# Designing a minibinder for Fluviicola Peptidase E

The target is Peptidase E from Fluviicola.

Target sequence: MKKLIAVFAFFFVLFSVNAHEYYFAFGEVEYNASTKKLEITLEMSAHDVEFDMKRSGTNLDKHIEDQVKNQAFKKNLETYLAQGFKISNGDLALSLTLIGFDVSPNGMLYAYLESAPVKLDTKLTFCFNLLMESFPDQQNKITFIRNNEKQTAVFLPAKPTEVITL

Starting binder sequence: SPRFRKPPFSRDPELQMMVYLNYFIRVYKKLDDPEVKQELKQRFQELVQQGIDQLDDPEFYQQLMDLLMQYVPPDKAKNHRDFIRYLFEQ

Predicted complex (target, then binder):
Amino acid sequence: MKKLIAVFAFFFVLFSVNAHEYYFAFGEVEYNASTKKLEITLEMSAHDVEFDMKRSGTNLDKHIEDQVKNQAFKKNLETYLAQGFKISNGDLALSLTLIGFDVSPNGMLYAYLESAPVKLDTKLTFCFNLLMESFPDQQNKITFIRNNEKQTAVFLPAKPTEVITL
Amino acid sequence: SPRFRKPPFSRDPELQMMVYLNYFIRVYKKLDDPEVKQELKQRFQELVQQGIDQLDDPEFYQQLMDLLMQYVPPDKAKNHRDFIRYLFEQ
């Protein structure tokens, strides 16, 4: 596993003579059987989120990392995230609450969301198109975790919606 | 919930490496001198090879960041925050 990661990075750089920066966002979605809530961690470049929020008309007076305690900004971020990260349980769209967010020293925004308690249906439908309007090469991924089992989904601008069968 | 209050520095070594590879590409593209570009590429690859058994160690990623910061103007690399901001300037 560790050797494969290093070999991948090495070959990727070698074969990408005209290498372009790549654009990514990640989500971890875990169903907590005790609380019956979906618990979400989103990981995105803070700079890319700032760029996309400004482009879409959201006022940003300061960088995200300087607004961690700003409740008005937290609400704006929650609204922004809800526009491009969505979960439906069966046919029912879920409301997600932004619990908190932070920017790490590596420049990544971590956003923590959760649903209300929910009884999972036979499928979950995800839309994860955050950043795709600003970055045509954006690739978003989620890992869904339930009962210690993992399922992944990849989201592209051409197909920003995916289904995970439960 | 307490699990949502602690930011994941590195839950998955592959994701962490993708961040620093992206930063490498951004520095590489800002350089003009082919010899300097090749030097950075060789040093980055060597450091990754040397750290293959340390992918969950924060010090390894600190070494990658420190290497990359050597290849941008010093006034853009006073700290990690300034360095990352410079990498994303259009």
């Amino acid at each position: 596993m560790k050797k494969l990661i290093a070999v991948f990075a090495f070959f990727f750089v070698l074969f990408s003579v005209n290498a372009h920066e790549y654009y990514f966002a990640f989500g971890e979605v875990e169903y907590n059987a005790s609380t019956k809530k979906l618990e979400i961690t989103l990981e995105m470049s803070a700079h890319d989120v700032e760029f996309d929020m400004k482009r879409s008309g959201t006022n940003l007076d300061k960088h995200i990392e300087d607004q961690v305690k700003n409740q008005a900004f937290k609400k704006n971020l929650e609204t922004y995230l809800a526009q491009g990260f969505k979960i439906s349980n069966g046919d029912l769209a879920l409301s997600l609450t932004l619990i908190g967010f932070d920017v790490s020293p590596n420049g990544m925004l971590y956003a923590y969301l959760e649903s209300a308690p929910v009884k999972l249906d036979t499928k979950l439908t995800f839309c994860f198109n955050l950043l795709m309007e600003s970055f045509p090469d954006q690739q978003n991924k989620i890992t869904f975790i339930r009962n210690n089992e993992k399922q992944t989904a990849v989201f592209l601008p051409a197909k920003p919606t995916e289904v995970i069968t439960l | 919930s307490p699990r949502f209050r602690k930011p994941p520095f590195s839950r998955d070594p592959e994701l962490q490496m993708m961040v620093y590879l992206n930063y490498f590409i951004r520095v590489y593209k800002k350089l003009d001198d082919p010899e300097v570009k090749q030097e950075l590429k060789q040093r980055f690859q060597e450091l990754v090879q040397q750290g293959i058994d340390q992918l969950d160690d924060p010090e390894f990623y600190q070494q990658l960041m420190d290497l990359l910061m050597q290849y941008v103007p010093p006034d853009k690399a006073k700290n990690h925050r300034d360095f990352i901001r410079y990498l994303f300037e259009q």

All structures and outcomes here are computed predictions, and none comes from an experiment.

## L21M + H80N

What do methionine in helix 1 and asparagine in helix 4 do?

Prediction: The design is expected to be a stronger binder and becomes the parent. L21 rests against target F12, whereas M21 only grazes target F11. H80 hardly reaches target P105, but N80 hydrogen-bonds to its backbone. That bond may help, though the pose also shifts and some packing elsewhere is lost.

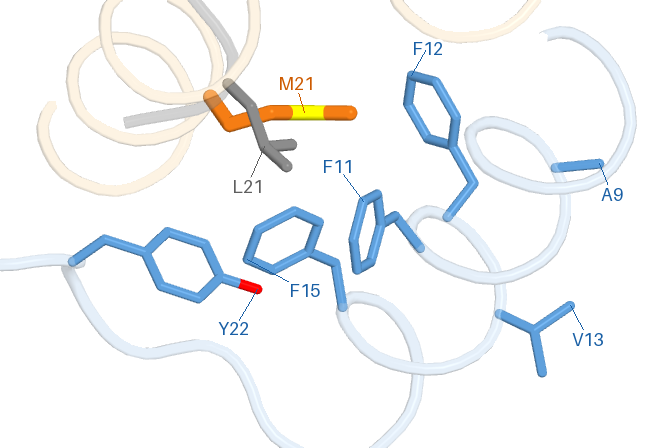
L21M near target F11, F12 and Y22, with the old side chain gray, the new one orange and target residues blue. The close-ups each come from a single predicted structure, whose polar contacts are dashed; the description keeps to bonds found in a majority of the models.

## Y23H + Y28E

What if both helix 1 tyrosines are replaced?

Prediction: The predicted effect is positive, and both mutations carry forward. H23 keeps the tyrosine's hydrogen bond to the target N106 backbone, while E28 brushes target A19 where Y28 had no stable contact. Binder V19 and I84 gain packing on target N106 and G107, respectively, but N80's hydrogen bond and a salt bridge to target K141 disappear. A closer fit around that target loop may outweigh the losses.

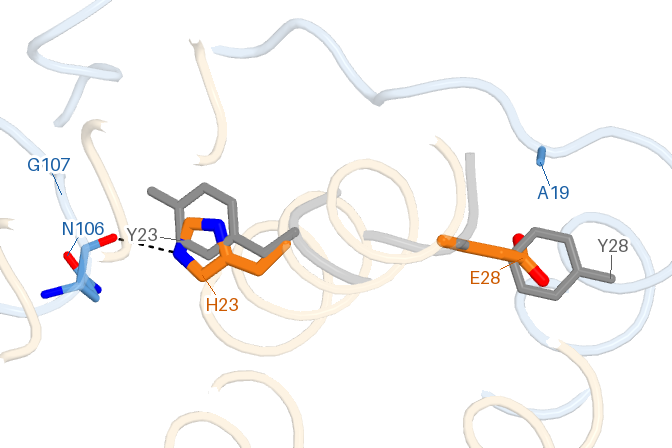
Y23H and Y28E with target A19, N106 and G107.

## R5Y + Q16V + F88L

How does the binder take three hydrophobic replacements?

Prediction: It is a much poorer predicted binder. Valine cannot reproduce Q16's hydrogen bond to target N106, a plausible cost. Y5 loses the arginine's faint contact with target Y112, while L88 still packs against target H47, as F88 does.

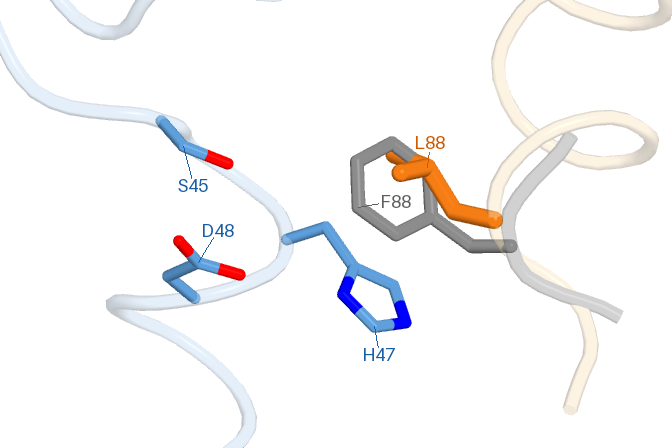
F88L beside target S45, H47 and D48.

## Y20F + I52A + N80G

What happens when three side chains are trimmed?

Prediction: The design is far inferior by the score. F20 keeps the tyrosine's contact with target N106, and loop position 52 trades a light touch on target I5 for one on K3. Glycine removes N80's packing against target P105 and may also loosen helix 4.

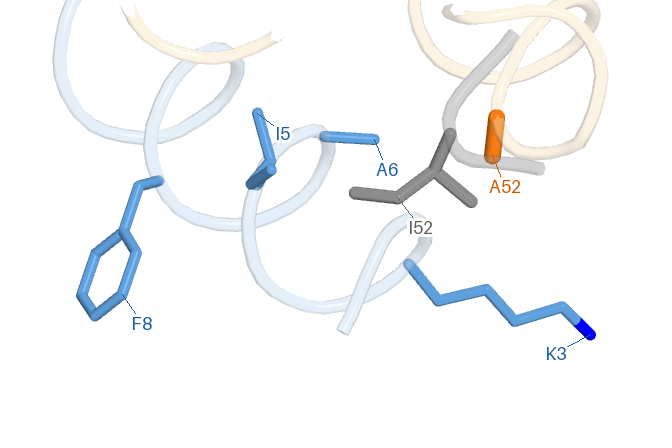
I52A with target K3, I5, A6 and F8.

## K6G + M18T + F24M

What follows from changing a loop lysine and two hydrophobic residues in helix 1?

Prediction: The predicted effect is strongly negative, and no reliable pose emerges. Of the three parent residues, only M18 steadily contacts the target, lying against its Y22 and F24. Short, polar threonine probably suits those rings poorly, although the other mutations could disturb the binder's fold.

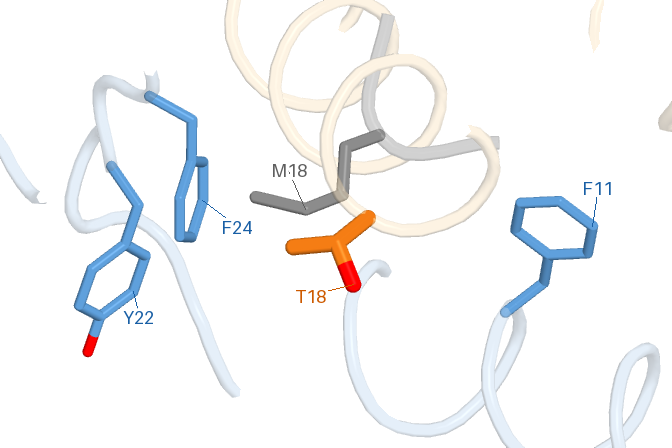
M18T near target F11, Y22 and F24.

## R5V + R26M + R85L

What if three arginines become hydrophobic?

Prediction: The design is expected to be a far weaker binder, with an uncertain placement. In the parent, R5 skims target Y112, R26 lies against target E21, and R85 packs on target H63 while forming a salt bridge with E65. Removing positive charge beside these glutamates is a likely cost.

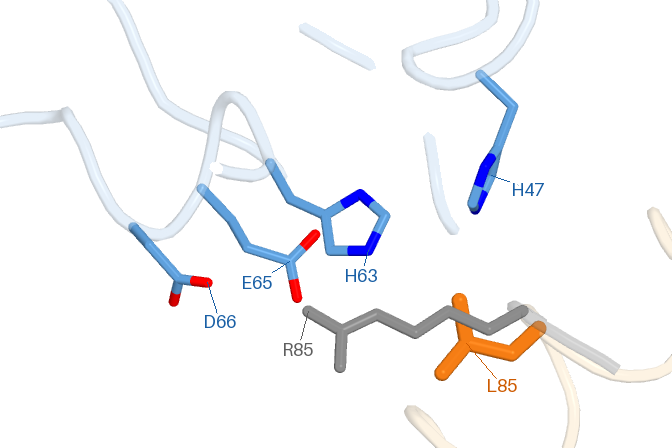
R85L with target H47, H63, E65 and D66.

## R26Y + K41N

How do tyrosine in helix 1 and asparagine in helix 2 fare?

Prediction: This pair is predicted to bind much more weakly. Y26 still packs against target E21 but lacks arginine's complementary charge, and N41 gives up the lysine's glancing contacts with target F15 and S16. The pose shifts, with contacts both gained and lost elsewhere, so the cause is hard to locate.

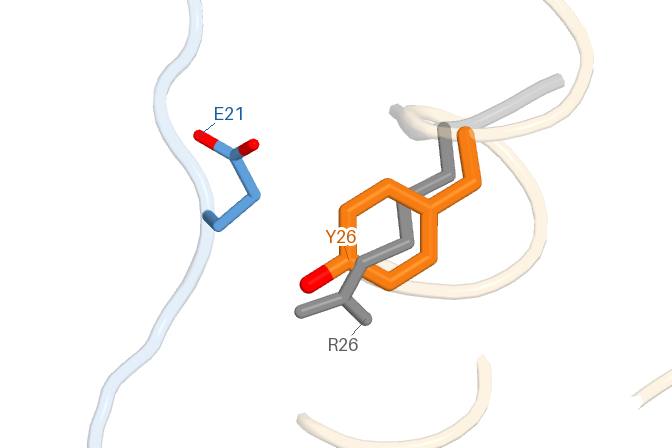
R26Y beside target E21.

## L15M + M18E + L55M

What do two new methionines and a glutamate bring?

Prediction: The result is far inferior by the score, and its pose cannot be trusted. The parent's L15 contacts target F24, F26 and E43, and M18 covers target Y22 and F24, while L55 has no lasting contact. Burying glutamate against this aromatic patch would be expensive, which may explain the drop.

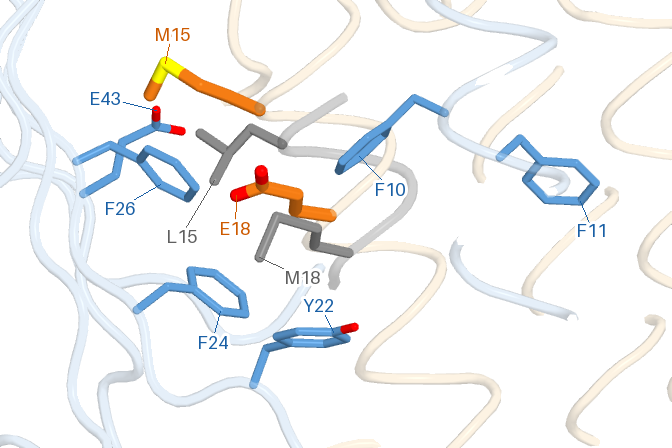
M18E and L15M with target Y22, F24, F26 and E43.

## M21Q + H23F + E46Q

What about two glutamines and a phenylalanine?

Prediction: The design is a far poorer predicted binder. Q21 packs on target Y22, as M21 does in the parent, and position 46 stays out of steady contact. Phenylalanine has no polar group to keep H23's hydrogen bond to the target N106 backbone. That loss may matter, alongside a shifted pose in which binder Y20 leaves target N106.

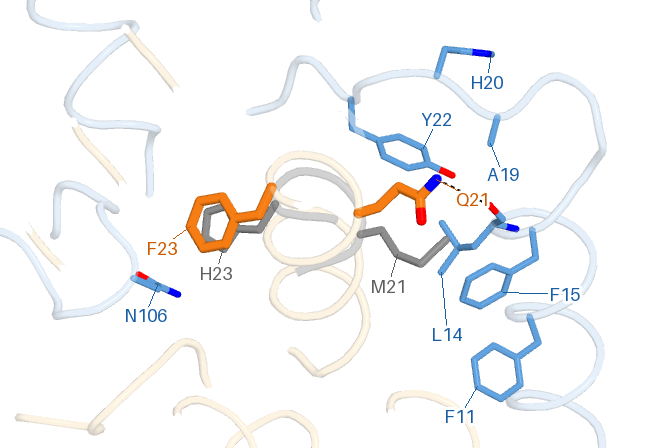
M21Q and H23F with target H20, Y22 and N106.

## P7Q + D66Q + I84V

What do glutamines at 7 and 66 and a smaller residue at 84 change?

Prediction: The design is predicted to bind more tightly and becomes the parent. Q7 just reaches target Y110, where proline had no steady contact, and position 66 remains off the interface. V84 keeps isoleucine's packing on target N106 but drops G107. The gain may be indirect, since binder F9 now packs against target V103 and S104, and binder E14 against target F26.

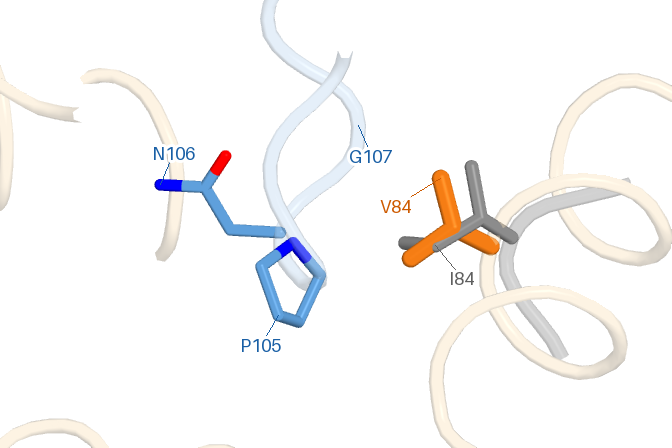
I84V beside target P105, N106 and G107.

## R5Q + Y20Q

How does glutamine serve at positions 5 and 20?

Prediction: The predicted effect is negative. Q5 loses the arginine's slight contact with target I99, and Q20 only brushes target N106, where tyrosine packs. A flexible amide may cover that residue less well than a broad ring. Binder H23 gains packing there, but binder F9 leaves target V103.

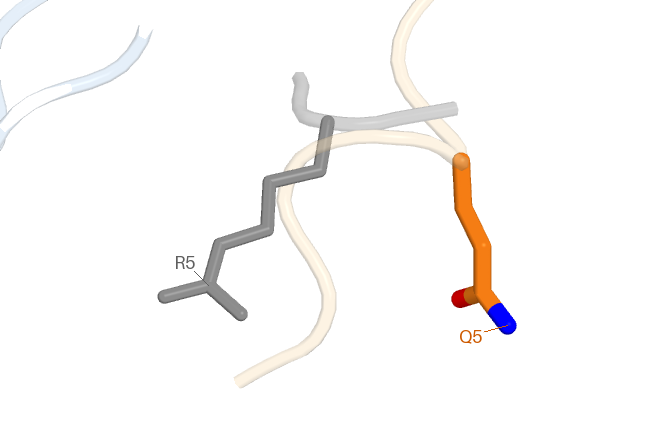
R5Q, with the old binder laid onto the new pose and no target residue close enough to draw.

## S10N + I52V + R85K

What do three conservative swaps do?

Prediction: The design is expected to be a much weaker binder. N10 hydrogen-bonds to target E43, as S10 does through its backbone, and position 52 moves from target L4 to F8. R85 forms salt bridges with target E50 and E65 and hydrogen-bonds to H63, but K85 keeps only the E65 bridge. Arginine's broad guanidinium group can engage several partners at once, so charge alone may not suffice.

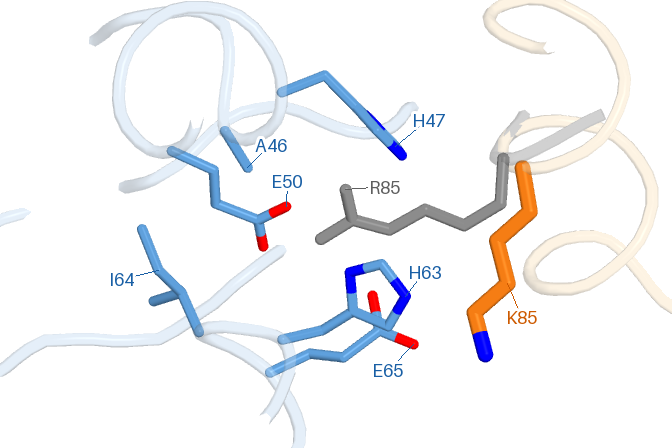
R85K with target E50, H63 and E65.

## M18F + R26F

What if phenylalanine occupies two sites in helix 1?

Prediction: The design is far inferior by the score and has no dependable pose. The parent's M18 fits against target Y22, F24 and F26, where a rigid ring may be harder to accommodate. Phenylalanine also cannot form the salt bridge that R26 makes with target E21. Either mutation could be responsible.

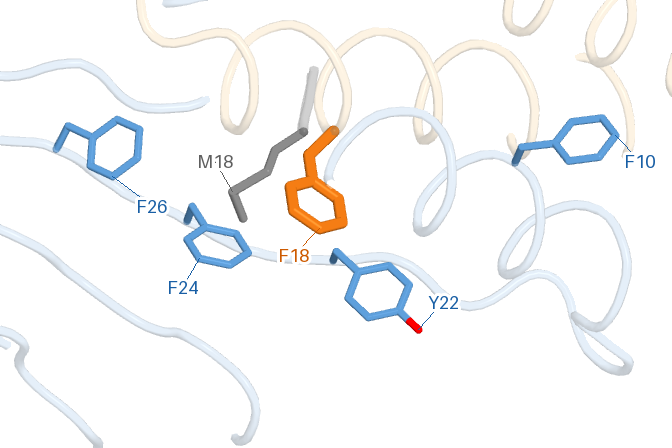
M18F among target F10, Y22, F24 and F26.

## K29V + F88M

How do valine in helix 1 and methionine in helix 4 compare with the parent?

Prediction: They give a much poorer predicted binder, whose placement is in doubt. Valine cannot replace K29's salt bridge to target E21, and methionine lacks the flat ring that F88 sets against target H47. Both losses could contribute.

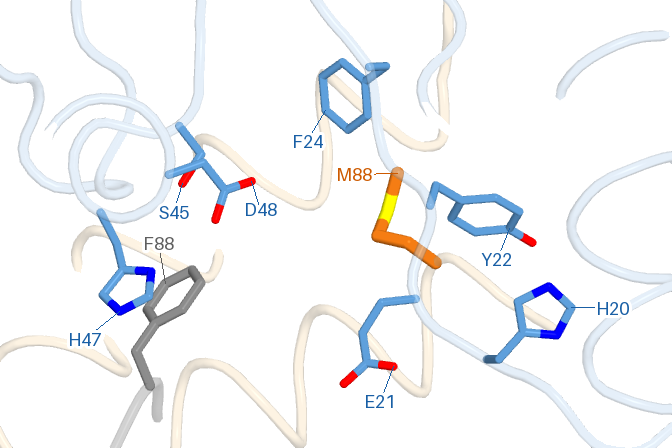
F88M near target Y22, F24 and H47, with the variant laid onto the earlier design's pose.

## K6R + Y20F

What comes of a loop arginine and one less hydroxyl?

Prediction: This design is predicted to bind more weakly. R6 forms a salt bridge with target D102, where lysine had no stable partner, but F20 loses the tyrosine's packing on target N106. Binder E14 also loses target F26 and K141, and binder M18 loses target Y22. These losses apparently outweigh the new bridge.

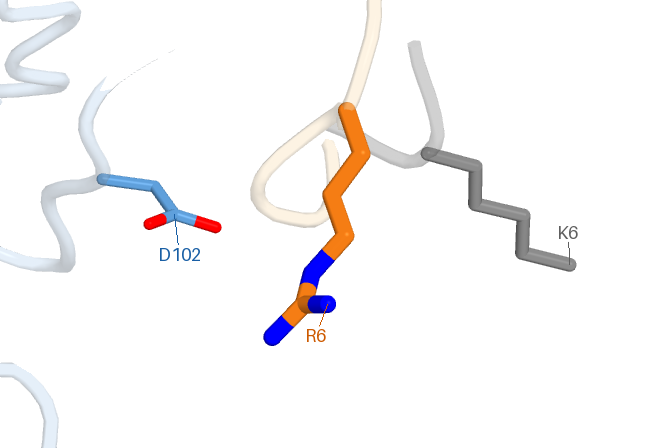
K6R beside target D102, with the old binder laid onto the new pose.

## P8V + R85N

What happens with valine in the loop and asparagine in helix 4?

Prediction: The predicted effect is sharply negative, with no reliable pose. The parent's P8 only grazes target Y110, though it may stiffen the binder's loop. Asparagine is probably too short, as well as uncharged, to take over R85's links to target E50, H63 and E65.

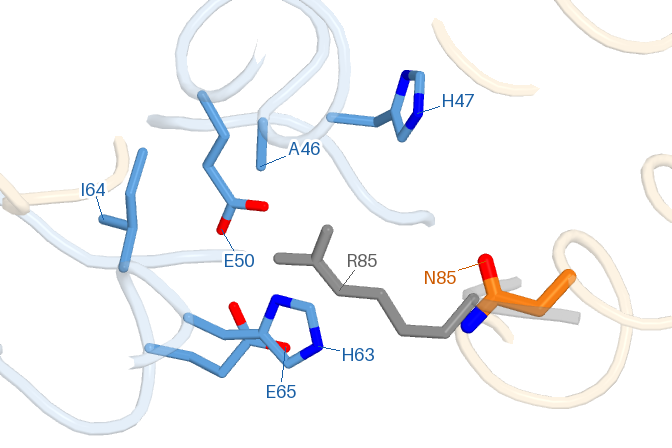
R85N near target E50, H63 and E65, with the variant laid onto the earlier design's pose.

## The best design

The best design carries P7Q + L21M + Y23H + Y28E + D66Q + H80N + I84V. It is far superior to the start by the score, and its interface is predicted with confidence.

Final binder sequence: SPRFRKQPFSRDPELQMMVYMNHFIRVEKKLDDPEVKQELKQRFQELVQQGIDQLDDPEFYQQLMQLLMQYVPPDKAKNNRDFVRYLFEQ

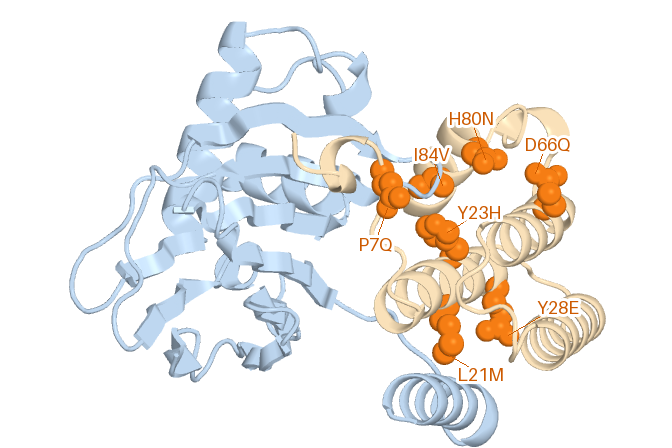
The whole final complex, with the target pale blue, the binder pale orange and side chains that differ from the start as orange spheres.

## What this target wants

Every design changes several residues, so these preferences are inferences.

On the target's aromatic patch of Y22, F24 and F26, the predictions favor aliphatic side chains, supplied by binder L15, M18, V19 and M21. Position 18 seems particular: designs with threonine, glutamate or phenylalanine there all lose a reliable pose.

Around the target's P105 and N106 loop, they favor a backbone hydrogen bond from binder position 23, which histidine or tyrosine can make, and packing from binder F9, Y20, N80 and V84.

The target's acidic sites appear to want positive partners: binder R26 and K29 for target E21, binder R81 for target E65 and D66, and binder R85 for target E50, E65 and neighboring H63. Nearby, binder F88 offers a ring to target H47.

The predictions argue against neutralizing binder positions 26, 29 or 85, replacing R85 even with lysine, or giving up the tyrosine at 20. They also suggest caution about a new salt bridge that comes with lost packing on the aromatic patch.